User: The target is ribonuclease VapC.

Target sequence: MIYLESAAVVKLVHAEAETQALRDWLDERAETGWTSSVLAEIESSRALARHAPEAIARLHPVLDLIELVELDAGIRILAQTVKPATVRSLDAIHLATALRIRSQLTSFVTYDKRLADAAQAAGLTVDMPA

Starting nanobody, numbered sequentially along the chain: QVQLQESGGGLVQAGGSLRLSCAASGITSRIHSMAWYRQTPGKQRERIAIIIGGIIESYVDSVKGRFTISRDDAKNTMYLQMNSLIPEDTAVYYCNLGRFRFLKEDTFWGRGTQVTVSS

Co-folded model of the target and the binder:
């Protein structure tokens, strides 16, 4: 599975500079499914409402291709301790979700440098197709 | 249990057209990817077309502009429209579905359908 955090989901819904590189990177890995946190639905909806409200109609078809992992008690507990402590709470939930399922992941895709650094330090394979 | 059935293969003259169909049964969850592969004797299967939702639609260079992949979700059927056929397109054509749920990656294959293009 490829973990797509919210910024990656937004790039698949609304074309940005990195969107074509992300699509090409995913096409090369078409045998691998896509996953994220349930938070990605909320975060991507709110990001599109602010920056590209015309693209919101395309969001649900994209989310239907992504297996959303529920925010259960185990992920909530793990999110409290992810390092460094400066990782924001929503990013900590993404990192905790990815760590909970790390044995199923081939990549953690993010465009946030701080989250990328934290994920790399936690032993995840991080990619930022651009 | 997911089962795939290809149809529409056969013998066609060069420059002709065929439409292949792949009917899927036993679908109980969302399908992630739909693809067509082909294989000539003594070679590996090659992916020639793929769709992943409305995000990815790609073709190998040898069929680009001549072949079109499509789907009819109401019928659980995918298609390959093949135009301007050449003898090099002679192969067994396979449909393929990728289903990813519960963090499990499953793929399903059809039996294949023969396409023969005569000069």
């Amino acid at each position: 599975m490829i973990y797509l955090e919210s910024a990656a989901v937004v790039k698949l819904v609304h074309a940005e500079a990195e969107t074509q590189a992300l699509r090409d990177w995913l096409d090369e890995r078409a045998e691998t499914g896509w996953t994220s946190s349930v938070l990605a639905e909320i975060e991507s909806s709110r990001a599109l409402a602010r920056h590209a409200p015309e693209a919101i109609a395309r969001l649900h078809p994209v989310l239907d291709l992504i297996e959303l992992v529920e925010l259960d008690a185990g992920i909530r507990i793990l999110a409290q301790t992810v390092k460094p402590a400066t990782v924001r709470s929503l990013d900590a939930i993404h990192l905790a979700t990815a760590l909970r399922i790390r044995s199923q992941l081939t990549s953690f895709v993010t465009y946030d440098k701080r989250l990328a650094d934290a994920a790399q330090a936690a032993g995840l394979t991080v990619d930022m197709p651009a | 249990q997911v089962q795939l059935q290809e149809s529409g293969g056969g013998l066609v003259q060069a420059g002709g057209s065929l439409r292949l169909s792949c009917a899927a049964s036993g679908i109980t969850s969302r399908i992630h990817s739909m693809a067509w592969y082909r294989q000539t004797p003594g070679k590996q299967r090659e992916r020639i077309a793929i769709i992943i939702g409305g995000i990815i639609e790609s073709y190998v260079d040898s069929v680009k502009g001549r072949f079109t992949i499509s789907r009819d979700d109401a019928k659980n059927t995918m298609y390959l429209q093949m135009n301007s056929l050449i003898p090099e397109d002679t192969a067994v054509y396979y449909c393929n579905l990728g289903r990813f749920r519960f963090l499990k990656e499953d793929t399903f294959w059809g039996r294949g359908t023969q396409v023969t293009v005569s000069s």

Model: All structures here, and all judgments of whether binding rises, falls or holds, are computed rather than measured.

User: Can I55V/L103F be regarded as beneficial for engaging the target?

Model: Yes, it is predicted to help, and it becomes the working design. In CDR3, Phe103 keeps leucine's contacts with target Glu67, Ile101 and Gln104 and also reaches Met1, Thr35 and Val69, so the broader ring may cover these strands better. In CDR2, Val55 retains isoleucine's hydrophobic contacts and adds a backbone hydrogen bond to target Arg23. Either mutation could be responsible.

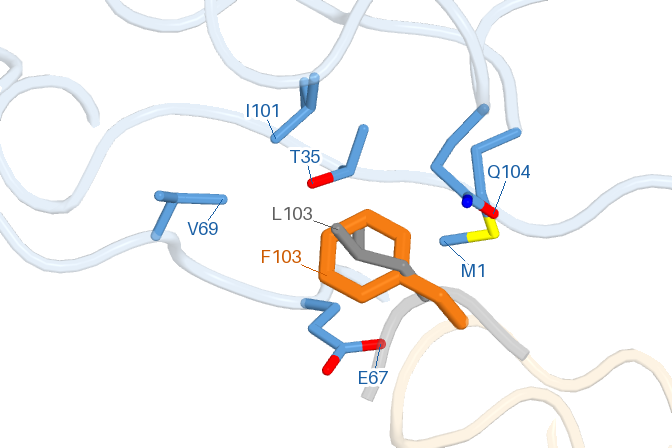
L103F beside target Met1, Glu67 and Val69, with the old side chain gray, the new one orange and target residues blue. Only one of the repeated predictions is pictured each time, with dashes for its possible hydrogen bonds; the discussion ignores those that don't recur across predictions.

User: What happens to binding in the G53N/I56L variant?

Model: It likely drops sharply, and no reliable complex emerges. In CDR2, Gly53 grazes target Leu65, while Ile56 rests on the helix bearing Arg23, Leu26 and Asp27. Added bulk or altered branching may spoil that fit.

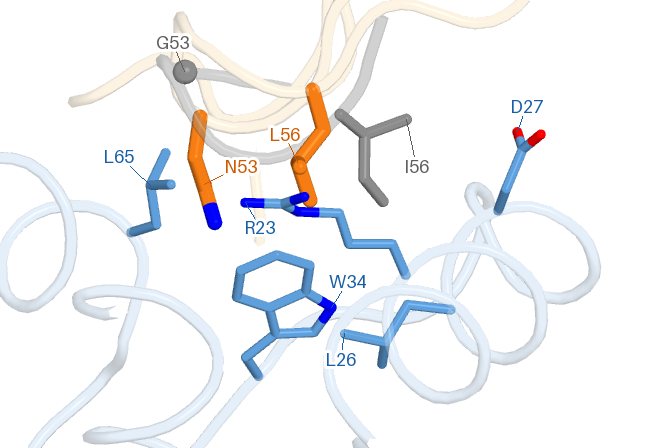
G53N/I56L overlaid on the earlier pose, near target Arg23, Leu26, Asp27 and Leu65.

User: Compared with the working design, does I52Y/F103N improve binding?

Model: No, predicted binding declines steeply. Tyr52 in CDR2 gains a hydrogen bond to target Asp27 but leaves Ala30. Asn103 swaps the ring's broad packing for hydrogen bonds to target Gln104. The new polar contacts apparently cannot replace the lost nonpolar ones.

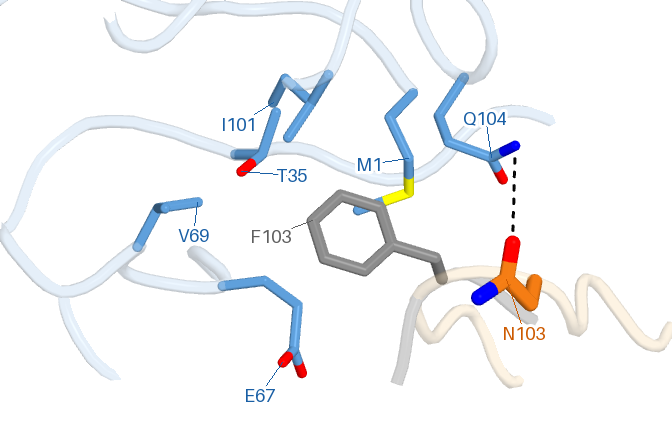
F103N with target Met1, Glu67, Val69 and Gln104.

User: Good or bad for binding: F100L/F103R?

Model: Very bad, by prediction, with no dependable pose. Both CDR3 rings go: Phe100 from the target's Glu31–Gly33 loop, and Phe103 from the patch around Val69. A smaller leucine and a charged arginine may cover these surfaces poorly.

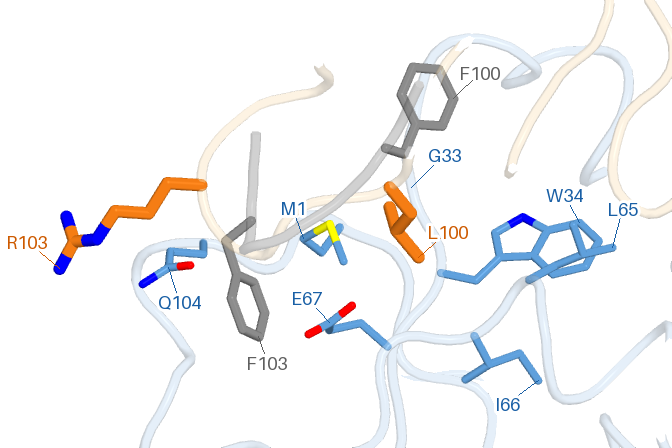
F100L/F103R near target Met1, Gly33, Trp34 and Glu67.

User: Is R101E/T107D beneficial?

Model: No, it is predicted to be highly detrimental, leaving the binder's placement uncertain. In CDR3, Arg101 only brushes target Glu67, and Thr107 has no lasting contact. Extra negative charge near an acidic surface is a plausible cause.

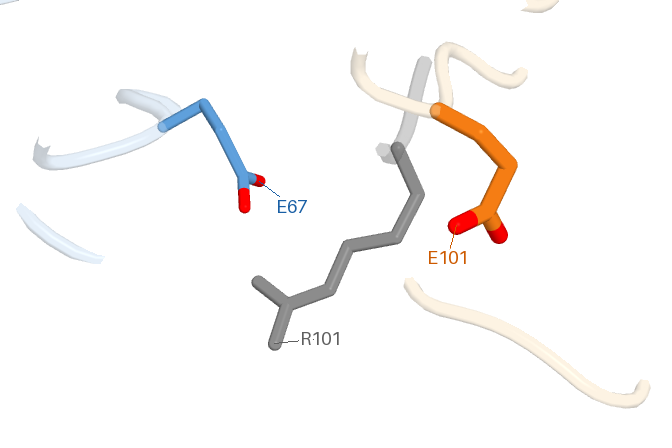
R101E beside target Glu67.

User: What happens with I56N/F102M?

Model: Binding likely falls a long way, and the complex cannot be placed reliably. Polar asparagine may suit target Leu26 poorly compared with Ile56. CDR3's Phe102 bonds to target Glu67 through its backbone, which methionine could also do, but the two effects are not separated.

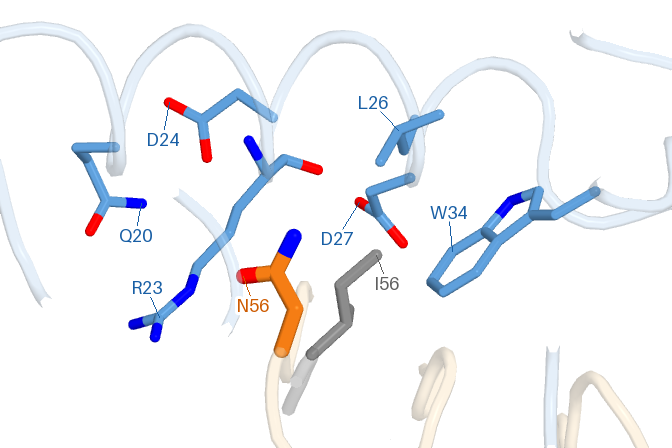
I56N near target Arg23, Leu26, Asp27 and Trp34.

User: Does R101E alone improve on the working design?

Model: No, predicted binding declines greatly. Like arginine, Glu101 hardly meets target Glu67, but binder Glu105 loses its hydrogen bond to Met1 and its packing on Thr32. Charge reversal may unsettle CDR3, and it does harm without T107D.

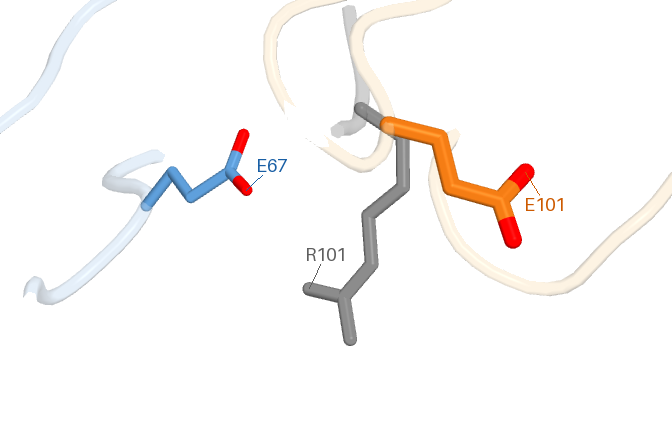
R101E with target Glu67.

User: Good or bad: F100Y?

Model: Very bad in the prediction, which finds no convincing pose. Phe100 lies against target Glu31, Thr32 and Gly33. Tyrosine adds only a hydroxyl, so the site may lack room or a bonding partner for it.

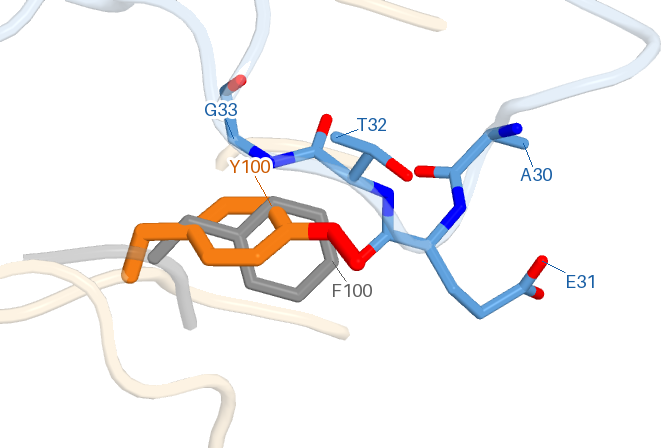
F100Y beside target Ala30, Glu31, Thr32 and Gly33.

User: Can F102N/E105L be considered beneficial?

Model: No, it is predicted to be detrimental. Asn102 loses the backbone bond to target Glu67. In CDR3, Glu105 bonds to the backbone of target Met1 and Gly33 and packs on Met1 and Thr32, whereas Leu105 meets only Glu31. Leucine may offer too little in exchange.

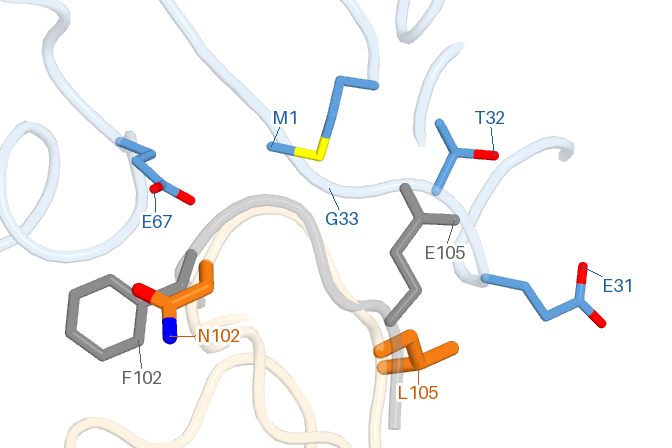
F102N/E105L near target Met1, Glu31, Gly33 and Glu67.

User: What happens to binding with I52V/F102W?

Model: It likely plunges, with no trustworthy arrangement of the chains. Ile52 nestles against target Ala30, Trp34 and Leu65, where valine may fall short. Tryptophan at binder position 102 could also crowd the backbone bond to Glu67.

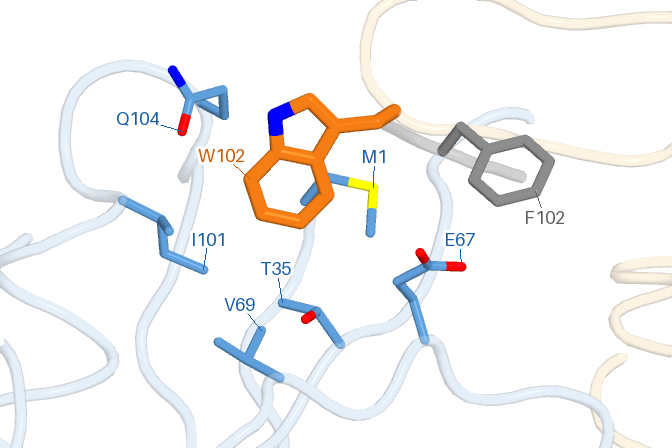
F102W near target Thr35, Glu67 and Val69.

User: Does S33W/I52T bind better than the working design?

Model: No, it is predicted to be much weaker, and its pose is unresolved. CDR1's Ser33 just skims target Ala30, where tryptophan may not fit. Threonine also brings a hydroxyl into Ile52's hydrophobic site by target Trp34.

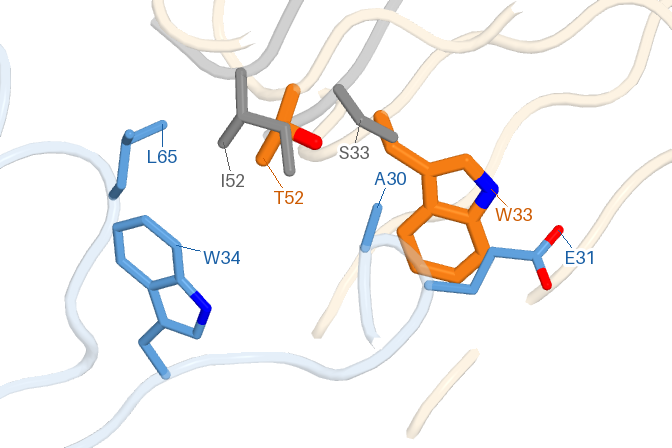
S33W/I52T near target Ala30, Trp34 and Leu65.

User: Good or bad: H32I/E105H?

Model: Predicted to be very bad. CDR1's His32 packs on target Trp34 and bonds to Leu65's backbone, whereas Ile32 merely leans on Leu65. His105 trades glutamate's contacts for packing and a hydrogen bond at target Glu31, and binder Phe102 loses its bond to Glu67. These losses may add up.

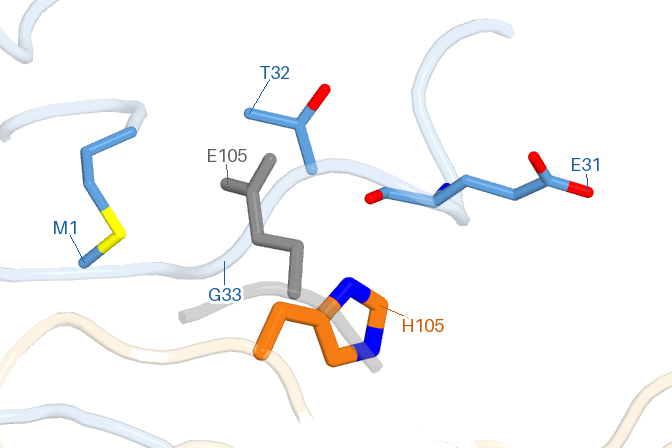
E105H with target Met1, Glu31, Thr32 and Gly33.

User: Is R101N beneficial for engagement?

Model: No, it is predicted to hurt, though less than R101E. Asn101 still scarcely touches target Glu67, but its neighbours shift: Phe102 exchanges its backbone bond for packing, and Phe103 leaves target Met1 and Glu67. Arginine may support the loop's shape or offset nearby negative charge.

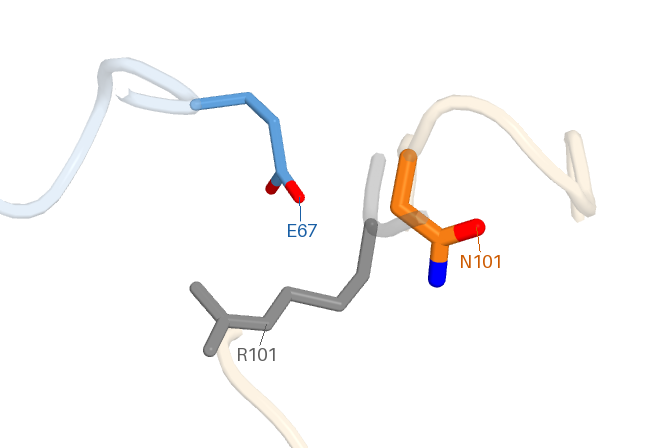
R101N beside target Glu67.

User: What happens in the R30T/R101Y variant?

Model: Binding likely goes far down, and no clear pose remains. CDR1's Arg30 lies against target Asp64, and Arg101 is near Glu67. Removing both positive charges may weaken attraction to these acids.

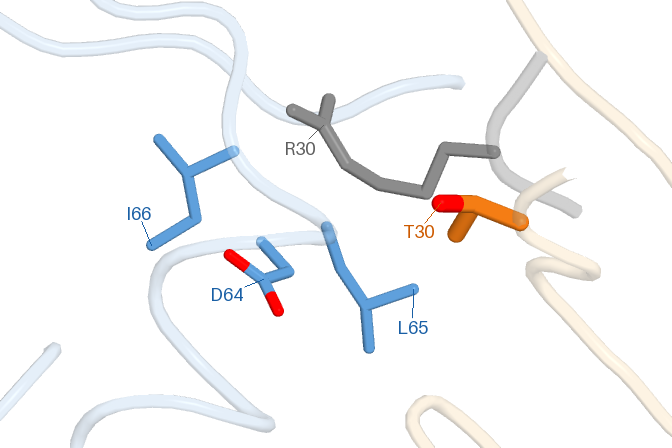
R30T near target Asp64, Leu65 and Ile66.

User: Against the working design, does E105F improve binding?

Model: Yes, predicted binding improves, and the mutation is carried forward. Phe105 gives up glutamate's hydrogen bonds and lies along target Glu31, Thr32 and Gly33. Binder Phe100 moves off Glu31 and Thr32 onto Met1, Trp34 and Glu67. The two rings seem to cover this surface well, and losing an acid near Glu31 may help.

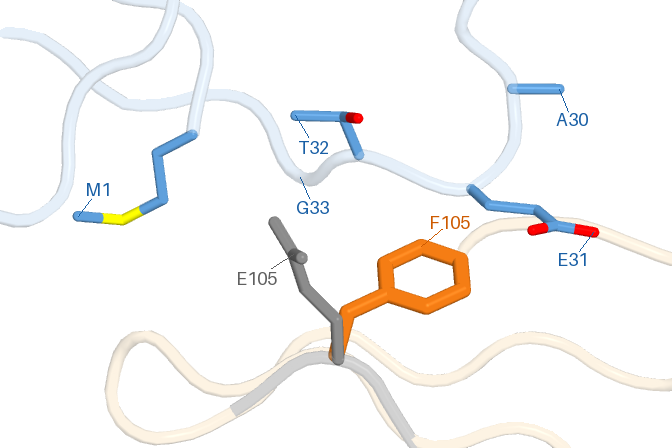
E105F with target Met1, Glu31, Thr32 and Gly33.

User: Good or bad: T28V/F102D?

Model: Good, by prediction, so this becomes the working design. Position 28 in CDR1 has no stable target contact either way. Asp102 restores the backbone bond to target Glu67, lost in the previous step, despite bringing like charges together. Binder His32 gains bonds to the backbone of target Ala30 and Thr32, while Val55 loses Leu12, Arg23 and Trp34. These mixed changes do not fully explain the gain or show which mutation supplies it.

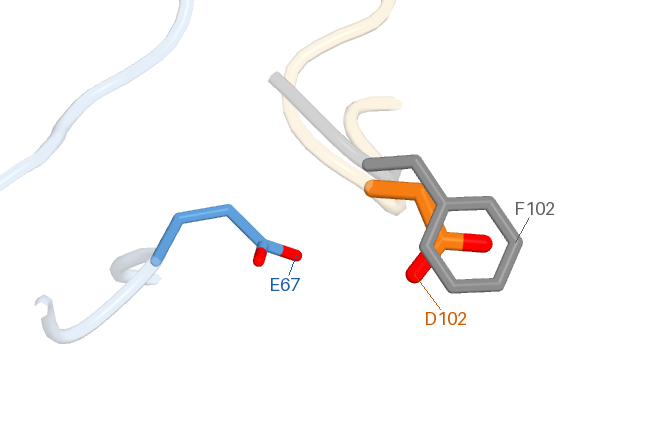
F102D beside target Glu67.

User: Can I31T/G54T be regarded as beneficial?

Model: No, it is predicted to be inconsequential and is not kept. Thr31 in CDR1 grazes target Leu65 as isoleucine does, and Thr54 in CDR2 brushes Pro61 and Val62 instead of Leu65. Binder Val55 regains its lost contacts while His32 loses its new bonds, perhaps an even trade.

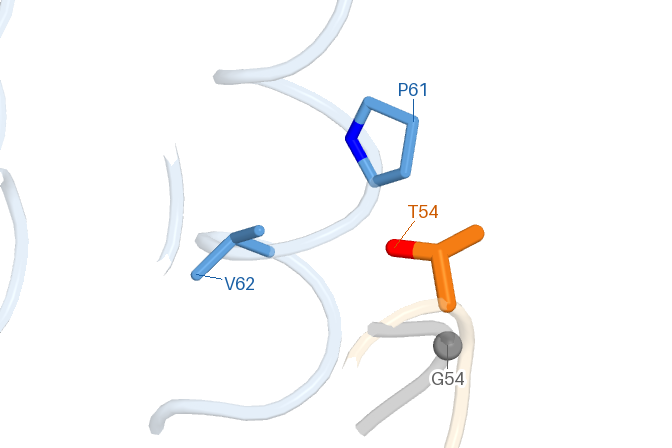
G54T near target Pro61 and Val62.

User: Which design is best overall?

Model: The one carrying T28V/I55V/F102D/L103F/E105F, which has a confidently modelled interface and is predicted to bind far better than the start.

Its sequence: QVQLQESGGGLVQAGGSLRLSCAASGIVSRIHSMAWYRQTPGKQRERIAIIIGGVIESYVDSVKGRFTISRDDAKNTMYLQMNSLIPEDTAVYYCNLGRFRDFKFDTFWGRGTQVTVSS

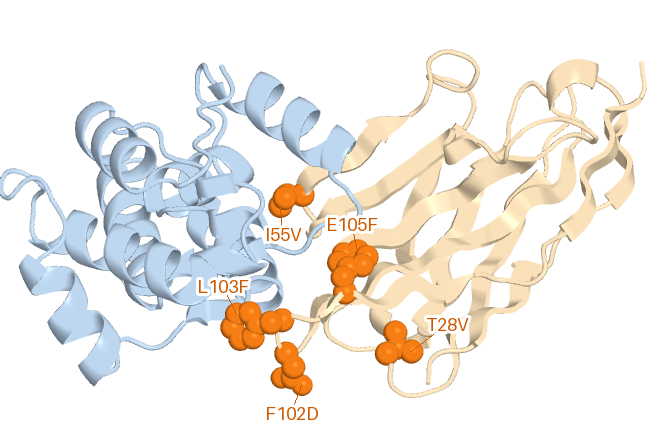
The final complex, with the target pale blue, the binder pale orange and side chains differing from the start as orange spheres.

User: What does this target want from a binder?

Model: The predictions favor phenylalanines at binder positions 100, 103 and 105, covering target Met1, the Glu31–Trp34 stretch, Glu67 and Val69. In CDR2 they favor branched hydrophobic side chains: Ile52 and Ile56 around target Trp34, and Val55 on Val62.

Polar contacts complete the modelled interface. Binder Arg30 pairs with target Glu67, His32 bonds to the Ala30–Thr32 backbone, and framework Arg47 and CDR2's Ser58 hold Asp27. Position 102 bonds to Glu67 through its backbone and accepts aspartate, while position 101 does best as arginine despite little direct contact.

The clearest things to avoid are tyrosine at 100 and glutamate or asparagine at 101. Polar replacements at 52, 56 and 103, and added bulk at 33 or 53, also look unfavorable, though they appear only alongside other mutations.